The binder covers a mixed surface on the phage-derived Gp49-like protein from Chitinophaga: strands rich in aromatic side chains, a short polar loop, and a neighboring helix bearing several positive charges.

Target: MPVFYTISSVRSDLSRYKKNNSYSNCCNDLCSFFLNKSIDDIFSLPQILYDNGDFRYLKSRLDNSNNGKGKSCGYRLYYYVDREKECVTLLGFYPKVGKYGKPDISKAEEKQMILDYKEELRAGLLVEHSIKKNFVEEVEV

Starting minibinder: SEELVDYILKLANKLAKAKAEGDEEAIKKLKKALKAALIEFYVQAGYDEDDADINAELELDWYEDLLASNEDPESAREKFKKALKRAMKRQ

Predicted complex (target, then binder):
């Protein structure tokens, strides 16, 4: 089963979305998207933004279970997949509608996501999450 | 083009040598040149300039990680070459 990580901006956004009735199930929606998928299943998902054979940078559309209006009114998720280590790092996650709704992010915002990922990866600041426990942060012992 | 790929691989080899020698000034210059060549590669492959920049940054970082691992330099170069050819086919 793949291991899931986040950069700090995703964790901040998730905390904010959970407090809003339009997105209160956001963590469950993330878990449902990845549930029962192997690393190869995830690696093969559409909308490849970068691929070097070992790693892929992907964009996906997710349903928002709070509104039930399909993927066009759901979330956008940007993530980086390491096939060999079987891990997935969430880089960006945002709704399309509601208080925190966004149009497509700019290329400048996308570049900043990548820079943040590289910095946090090298600094050991990525945080592991449990897909089985509603995307709860894992505590290292 | 094949000429651009050959140029990119030449820069990649020089970067590997500069890193092995600890030549920080050469490393800085070669990374800049290699990223610029990778951007041109992705533009020729059909990416717009911003997407090419993102792809070039990710590809350069990946190559540097290969060099920093226990992977032998020739193996790192071959993986890099293979990834460039894969990117050409995708577009």
């Amino acid at each position: 089963m793949p291991v899931f990580y986040t950069i700090s901006s995703v964790r901040s956004d998730l905390s904010r979305y959970k407090k809003n009735n339009s997105y209160s199930n956001c963590c469950n929606d993330l878990c449902s998207f990845f549930l029962n998928k192997s690393i190869d299943d995830i690696f093969s998902l559409p909308q490849i933004l970068y691929d070097n054979g070992d790693f892929r940078y992907l964009k996906s559309r997710l349903d928002n279970s709070n509104n039930g209006k399909g993927k066009s009114c759901g979330y956008r998720l940007y993530y980086y997949v390491d096939r060999e280590k079987e891990c997935v790092t969430l880089l960006g996650f945002y709704p399309k509608v509601g208080k925190y709704g966004k149009p497509d992010i700019s290329k400048a915002e996308e570049k900043q996501m990548i820079l943040d990922y590289k910095e946090e990866l090298r600094a050991g600041l990525l945080v592991e999450h449990s897909i089985k426990k509603n995307f709860v942060e894992e505590v290292e012992v | 083009s094949e000429e651009l790929v050959d140029y990119i691989l030449k820069l990649a080899n020089k970067l590997a040598k500069a890193k092995a020698e600890g030549d920080e000034e050469a490393i800085k210059k070669l990374k800049k040149a290699l990223k610029a060549a990778l951007i041109e590669f992705y533009v020729q492959a059909g990416y717009d300039e911003d997407d090419a920049d993102i792809n070039a940054e990710l590809e350069l970082d990946w190559y540097e990680d290969l060099l920093a691992s226990n992977e032998d330099p020739e193996s790192a170069r071959e993986k890099f070459k293979k990834a460039l050819k894969r990117a050409m086919k995708r577009q």

Binder helix 3 lies across the target's strands and helix, while binder helix 4 reaches the target loop at N52, G53 and D54. All structures and binding effects here are computed, and none has been measured.

## E59V and R90K

The predicted consequence of E59V with R90K for complex formation is a large loss. In the starting design, binder E59 hydrogen-bonds to target Y50, and binder R90 holds target D51 through a salt bridge and a backbone hydrogen bond. The variant cannot be placed reliably, so its contacts are unknown.

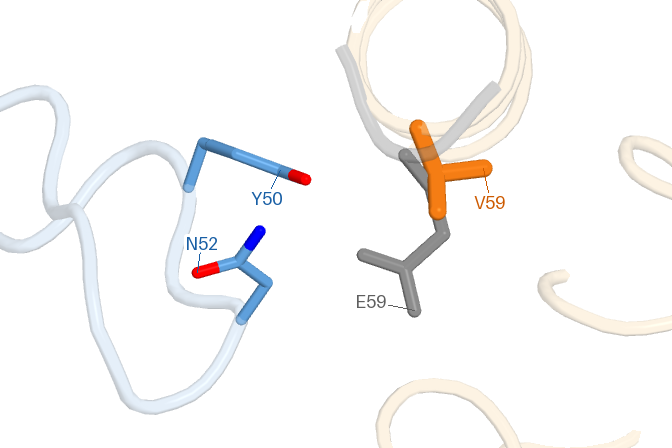
E59V beside target Y50 and N52, with the old side chain gray, the new one orange and target residues blue. The close-ups each come from a single predicted structure, whose polar contacts are dashed; the text counts only contacts that most of the models share.

## E59V

E59V alone is a probable impairment, again without a dependable pose. Valine cannot hydrogen-bond to target Y50, which may explain the cost. The milder decline suggests that R90K added to the previous loss. The starting design remains the current lead.

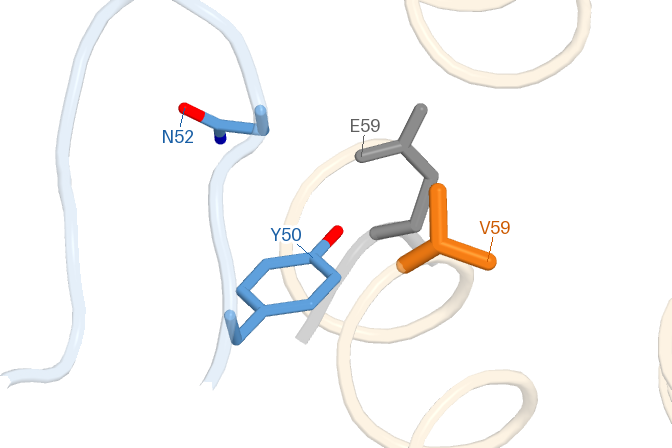
E59V near target Y50 and N52.

## W62Y and R90M

Given W62Y and R90M, the binder is predicted to bind better. Binder Y62 keeps tryptophan's packing against target N52 and F55 and adds a hydrogen bond to target D54. Binder M90 gives up arginine's polar bonds but rests against target I48 and D51. Either substitution could be responsible, and both are carried forward.

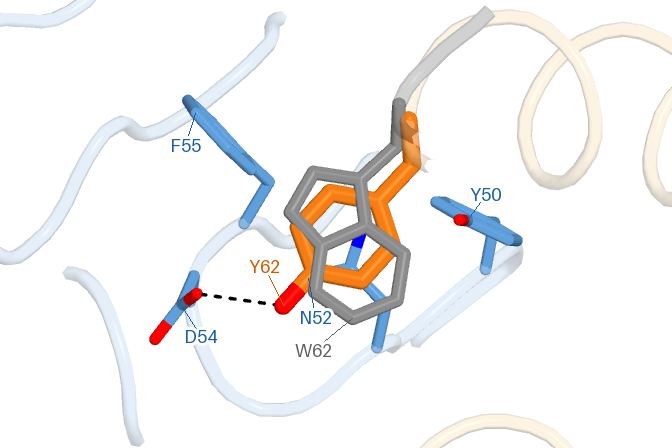
W62Y among target Y50, N52, D54 and F55.

## N55D and L58E

Modeled engagement by the N55D, L58E variant wanes sharply. In the current lead, binder N55 hydrogen-bonds to the backbone of target L49, and binder L58 nestles among target Y50, Y57, Y80 and I114. No trustworthy pose emerges. Burying a carboxylate in that hydrophobic pocket is probably costly, although N55D may contribute. Neither is kept.

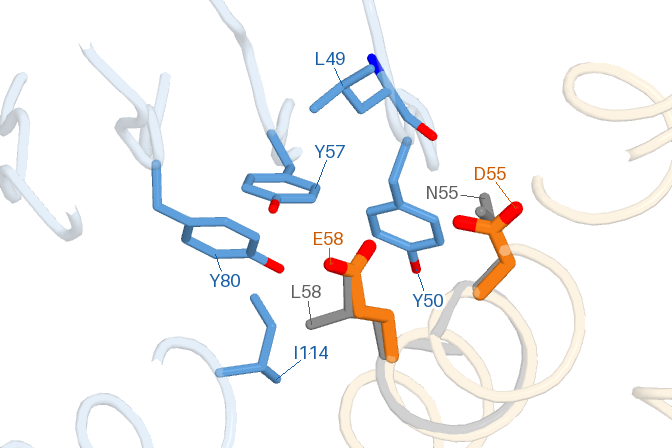
L58E and N55D laid onto the earlier design's pose, with target L49, Y50, Y57, Y80 and I114.

## D53Y and A83G

For D53Y with A83G, the computed result is a large loss, and both are dropped. Binder Y53 still touches target K111 but lacks aspartate's salt bridge, while binder G83 loses alanine's contact with target N52. Other contacts shift too, including loss of the bridge from binder D61 to target R122. The substitutions' effects cannot be separated.

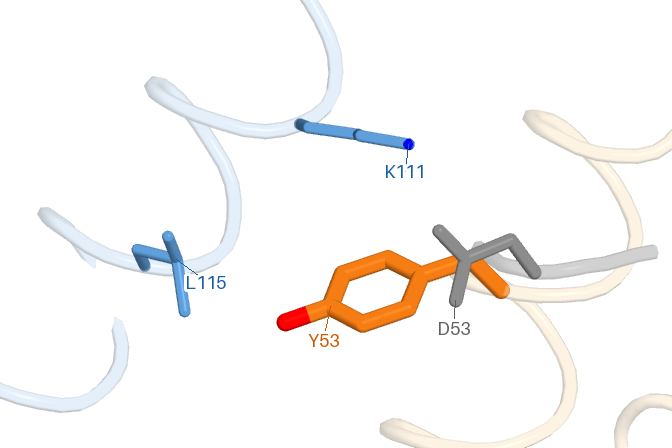
D53Y beside target K111 and L115.

## R86I

R86I is a probable improvement and joins the current lead. On binder helix 4, arginine lies against target D51, N52 and G53, whereas isoleucine touches only D51 and N52. The contacts alone do not explain the gain; perhaps a compact, less flexible side chain settles against this loop more easily.

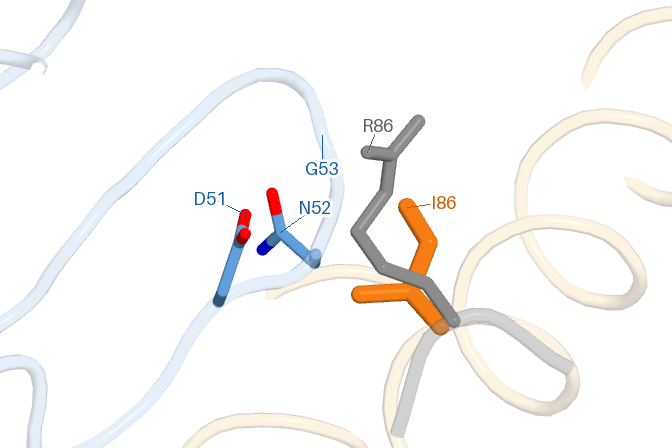
R86I against target D51, N52 and G53.

## Y62S

With Y62S, the binder is expected to bind far worse, so tyrosine stays. Serine hydrogen-bonds to target N52 but gives up the ring's packing against target N52, D54 and F55, along with the bond to D54. A hydroxyl on so short a side chain apparently cannot compensate.

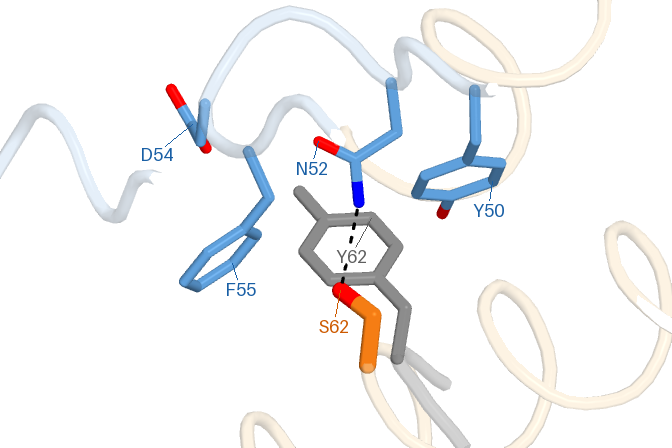
Y62S with target Y50, N52, D54 and F55.

## L58R

Predicted engagement falls steeply with L58R, which is discarded. Binder L58 occupies the pocket formed by target Y50, Y57, Y80 and I114, and the arginine variant finds no convincing placement. Alongside the earlier glutamate variant, this suggests that the pocket disfavors either charge.

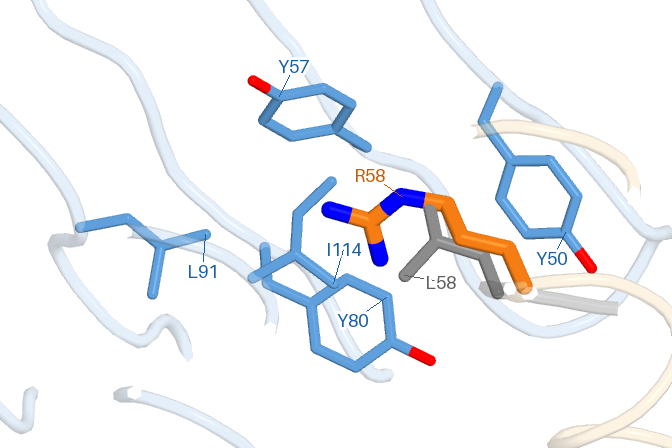
L58R amid target Y50, Y57, Y80, L91 and I114.

## L58R and Y62E

Combining L58R and Y62E brings a large loss in modeled complex formation. The binder gives up both the leucine in the pocket and the ring against target F55, and its position becomes uncertain. L58R is already very damaging alone, so this says little about Y62E. The current lead stands.

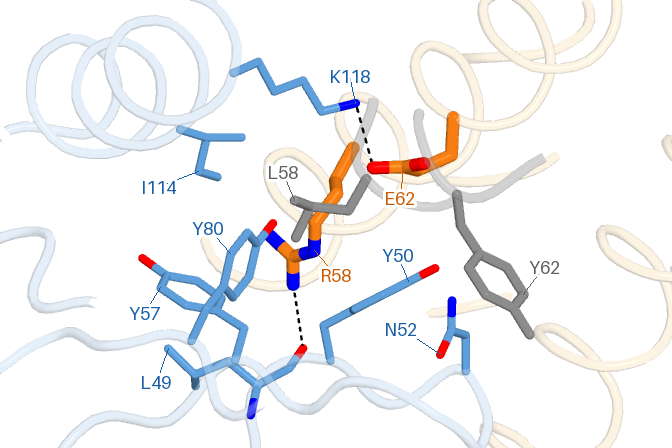
L58R and Y62E near target Y50, N52, Y57, Y80, I114 and K118.

## I86N

I86N is a probable impairment, and a severe one. Binder I86 sits against target D51 and N52, whereas asparagine only grazes them and G53. The side chains are similar in size, so nonpolar surface, which arginine's stem also offers, seems to matter. Isoleucine is retained.

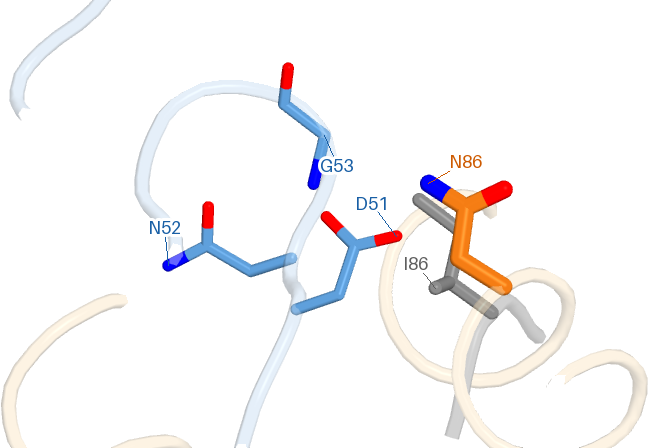
I86N beside target D51, N52 and G53.

## A45I and D53E

If the binder receives A45I and D53E, it is predicted to bind better. Position 45, on binder helix 2, has no lasting target contact before or after. Binder E53 preserves aspartate's packing and salt bridge with target K111, and binder D50 gains a bridge to that lysine. Better charge pairing or an effect within the binder could account for the gain. Both substitutions are carried forward.

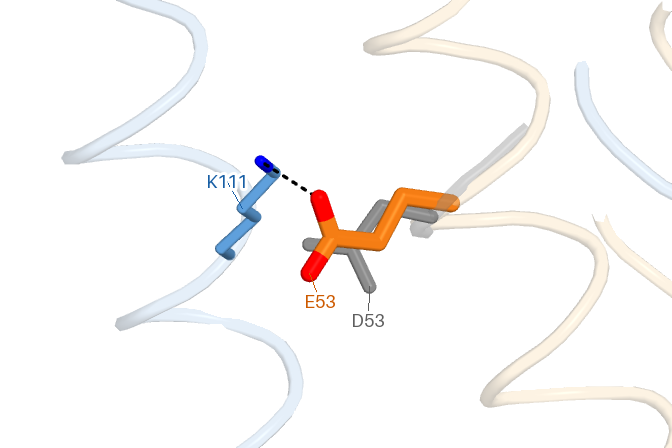
D53E next to target K111.

## Y62E

Computed engagement by the Y62E variant drops greatly, and it is set aside. Glutamate still touches target F55 and gains a hydrogen bond to target Y80 and a salt bridge to target K118. However, tyrosine's contacts with target N52 and D54 vanish, and binder D61 loses its own bridge to K118. New polar bonds seem a poor exchange for an aromatic ring.

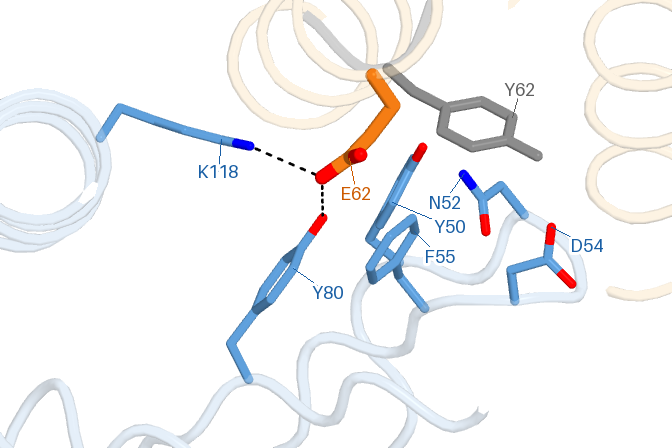
Y62E among target Y50, N52, D54, F55, Y80 and K118.

## E59D

E59D makes essentially no difference to predicted complex formation. Aspartate, like glutamate, touches and hydrogen-bonds to target Y50, although binder N55 loses its bond to the target L49 backbone. Given the valine result, an acceptor seems more important here than length. The current lead keeps E59.

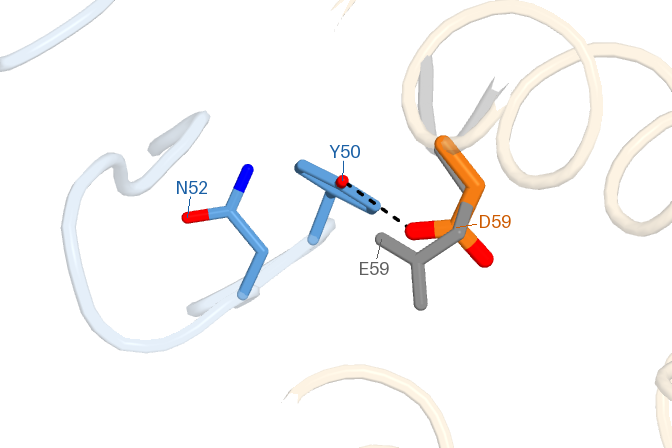
E59D near target Y50 and N52.

## I86N revisited

On the updated lead, I86N is again a large predicted impairment and is not adopted. Isoleucine's packing against target D51 gives way to glancing contact with target D51, N52 and G53, reinforcing the inference that this spot prefers nonpolar bulk.

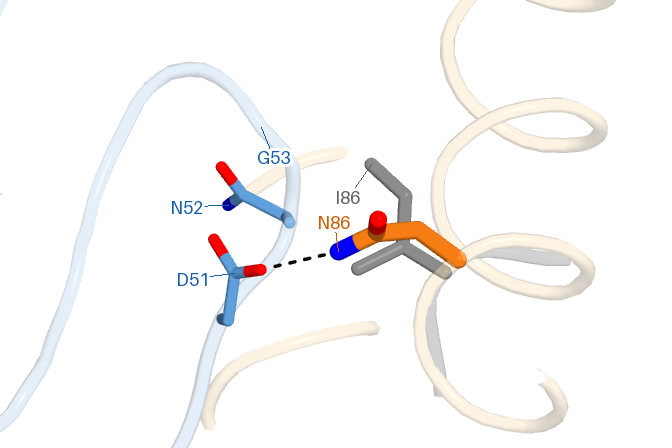
I86N with target D51, N52 and G53.

## D61N

Given D61N, the binder is expected to bind better, and this variant becomes the current lead. The salt bridge to target K118 becomes a hydrogen bond, with packing preserved. Binder E57 gains contact with target L115, and binder I86 with target N52, while binder N55 loses its backbone bond to target L49. Since E57 also pairs with K118, a neutral amide may ease crowding of negative charge.

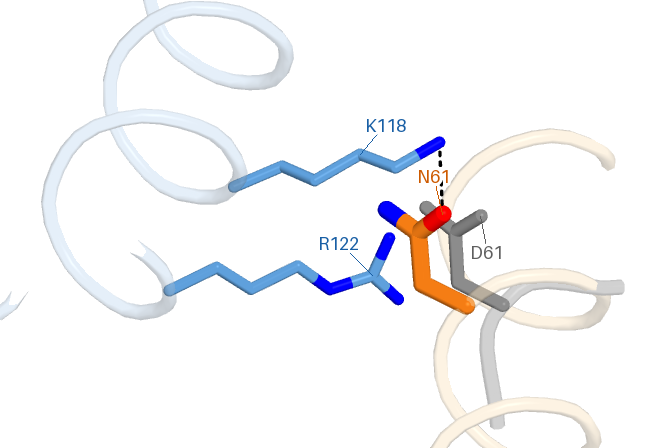
D61N beside target K118 and R122.

## E57G

Modeled engagement wanes with E57G, so glutamate stays. Binder E57 leans on target L115 and forms a salt bridge with target K118, while glycine maintains no contact. Glycine may also loosen helix 3.

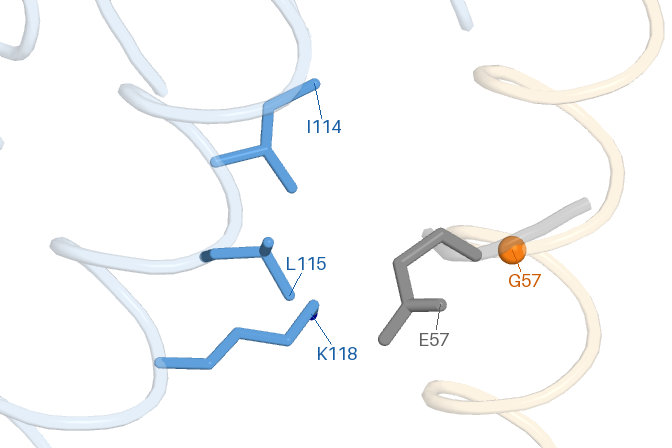
E57G near target I114, L115 and K118.

## What the target wants

The best design overall carries A45I, D53E, D61N, W62Y, R86I and R90M. It has a confidently modeled interface and is predicted to bind far better than the starting design.

Final sequence: SEELVDYILKLANKLAKAKAEGDEEAIKKLKKALKAALIEFYVQIGYDEDDAEINAELELNYYEDLLASNEDPESAREKFKKALKIAMKMQ

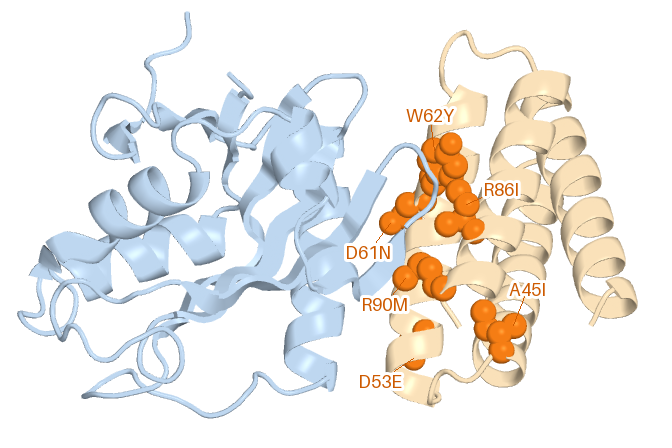
The whole final complex, with the target pale blue, the binder pale orange and side chains that differ from the start as orange spheres.

The predictions favor a binder anchored by leucine at 58, in the pocket of target Y50, Y57, Y80 and I114, and by an aromatic ring at 62 against target N52 and F55, with tyrosine also reaching D54. They favor nonpolar packing at binder 86 and a hydrogen-bonding carboxylate at 59, facing target Y50.

Along the target helix, the preferred binder has acidic residues at 53 and 57, pairing with target K111 and K118, and a neutral amide at 61. Binder I45, E53, Y62 and M90 arrived in pairs, so their individual advantages over the starting residues remain uncertain.

The predictions argue against charge at binder 58, losing the ring at 62, asparagine at 86, valine at 59, glycine at 57, and D53Y combined with A83G.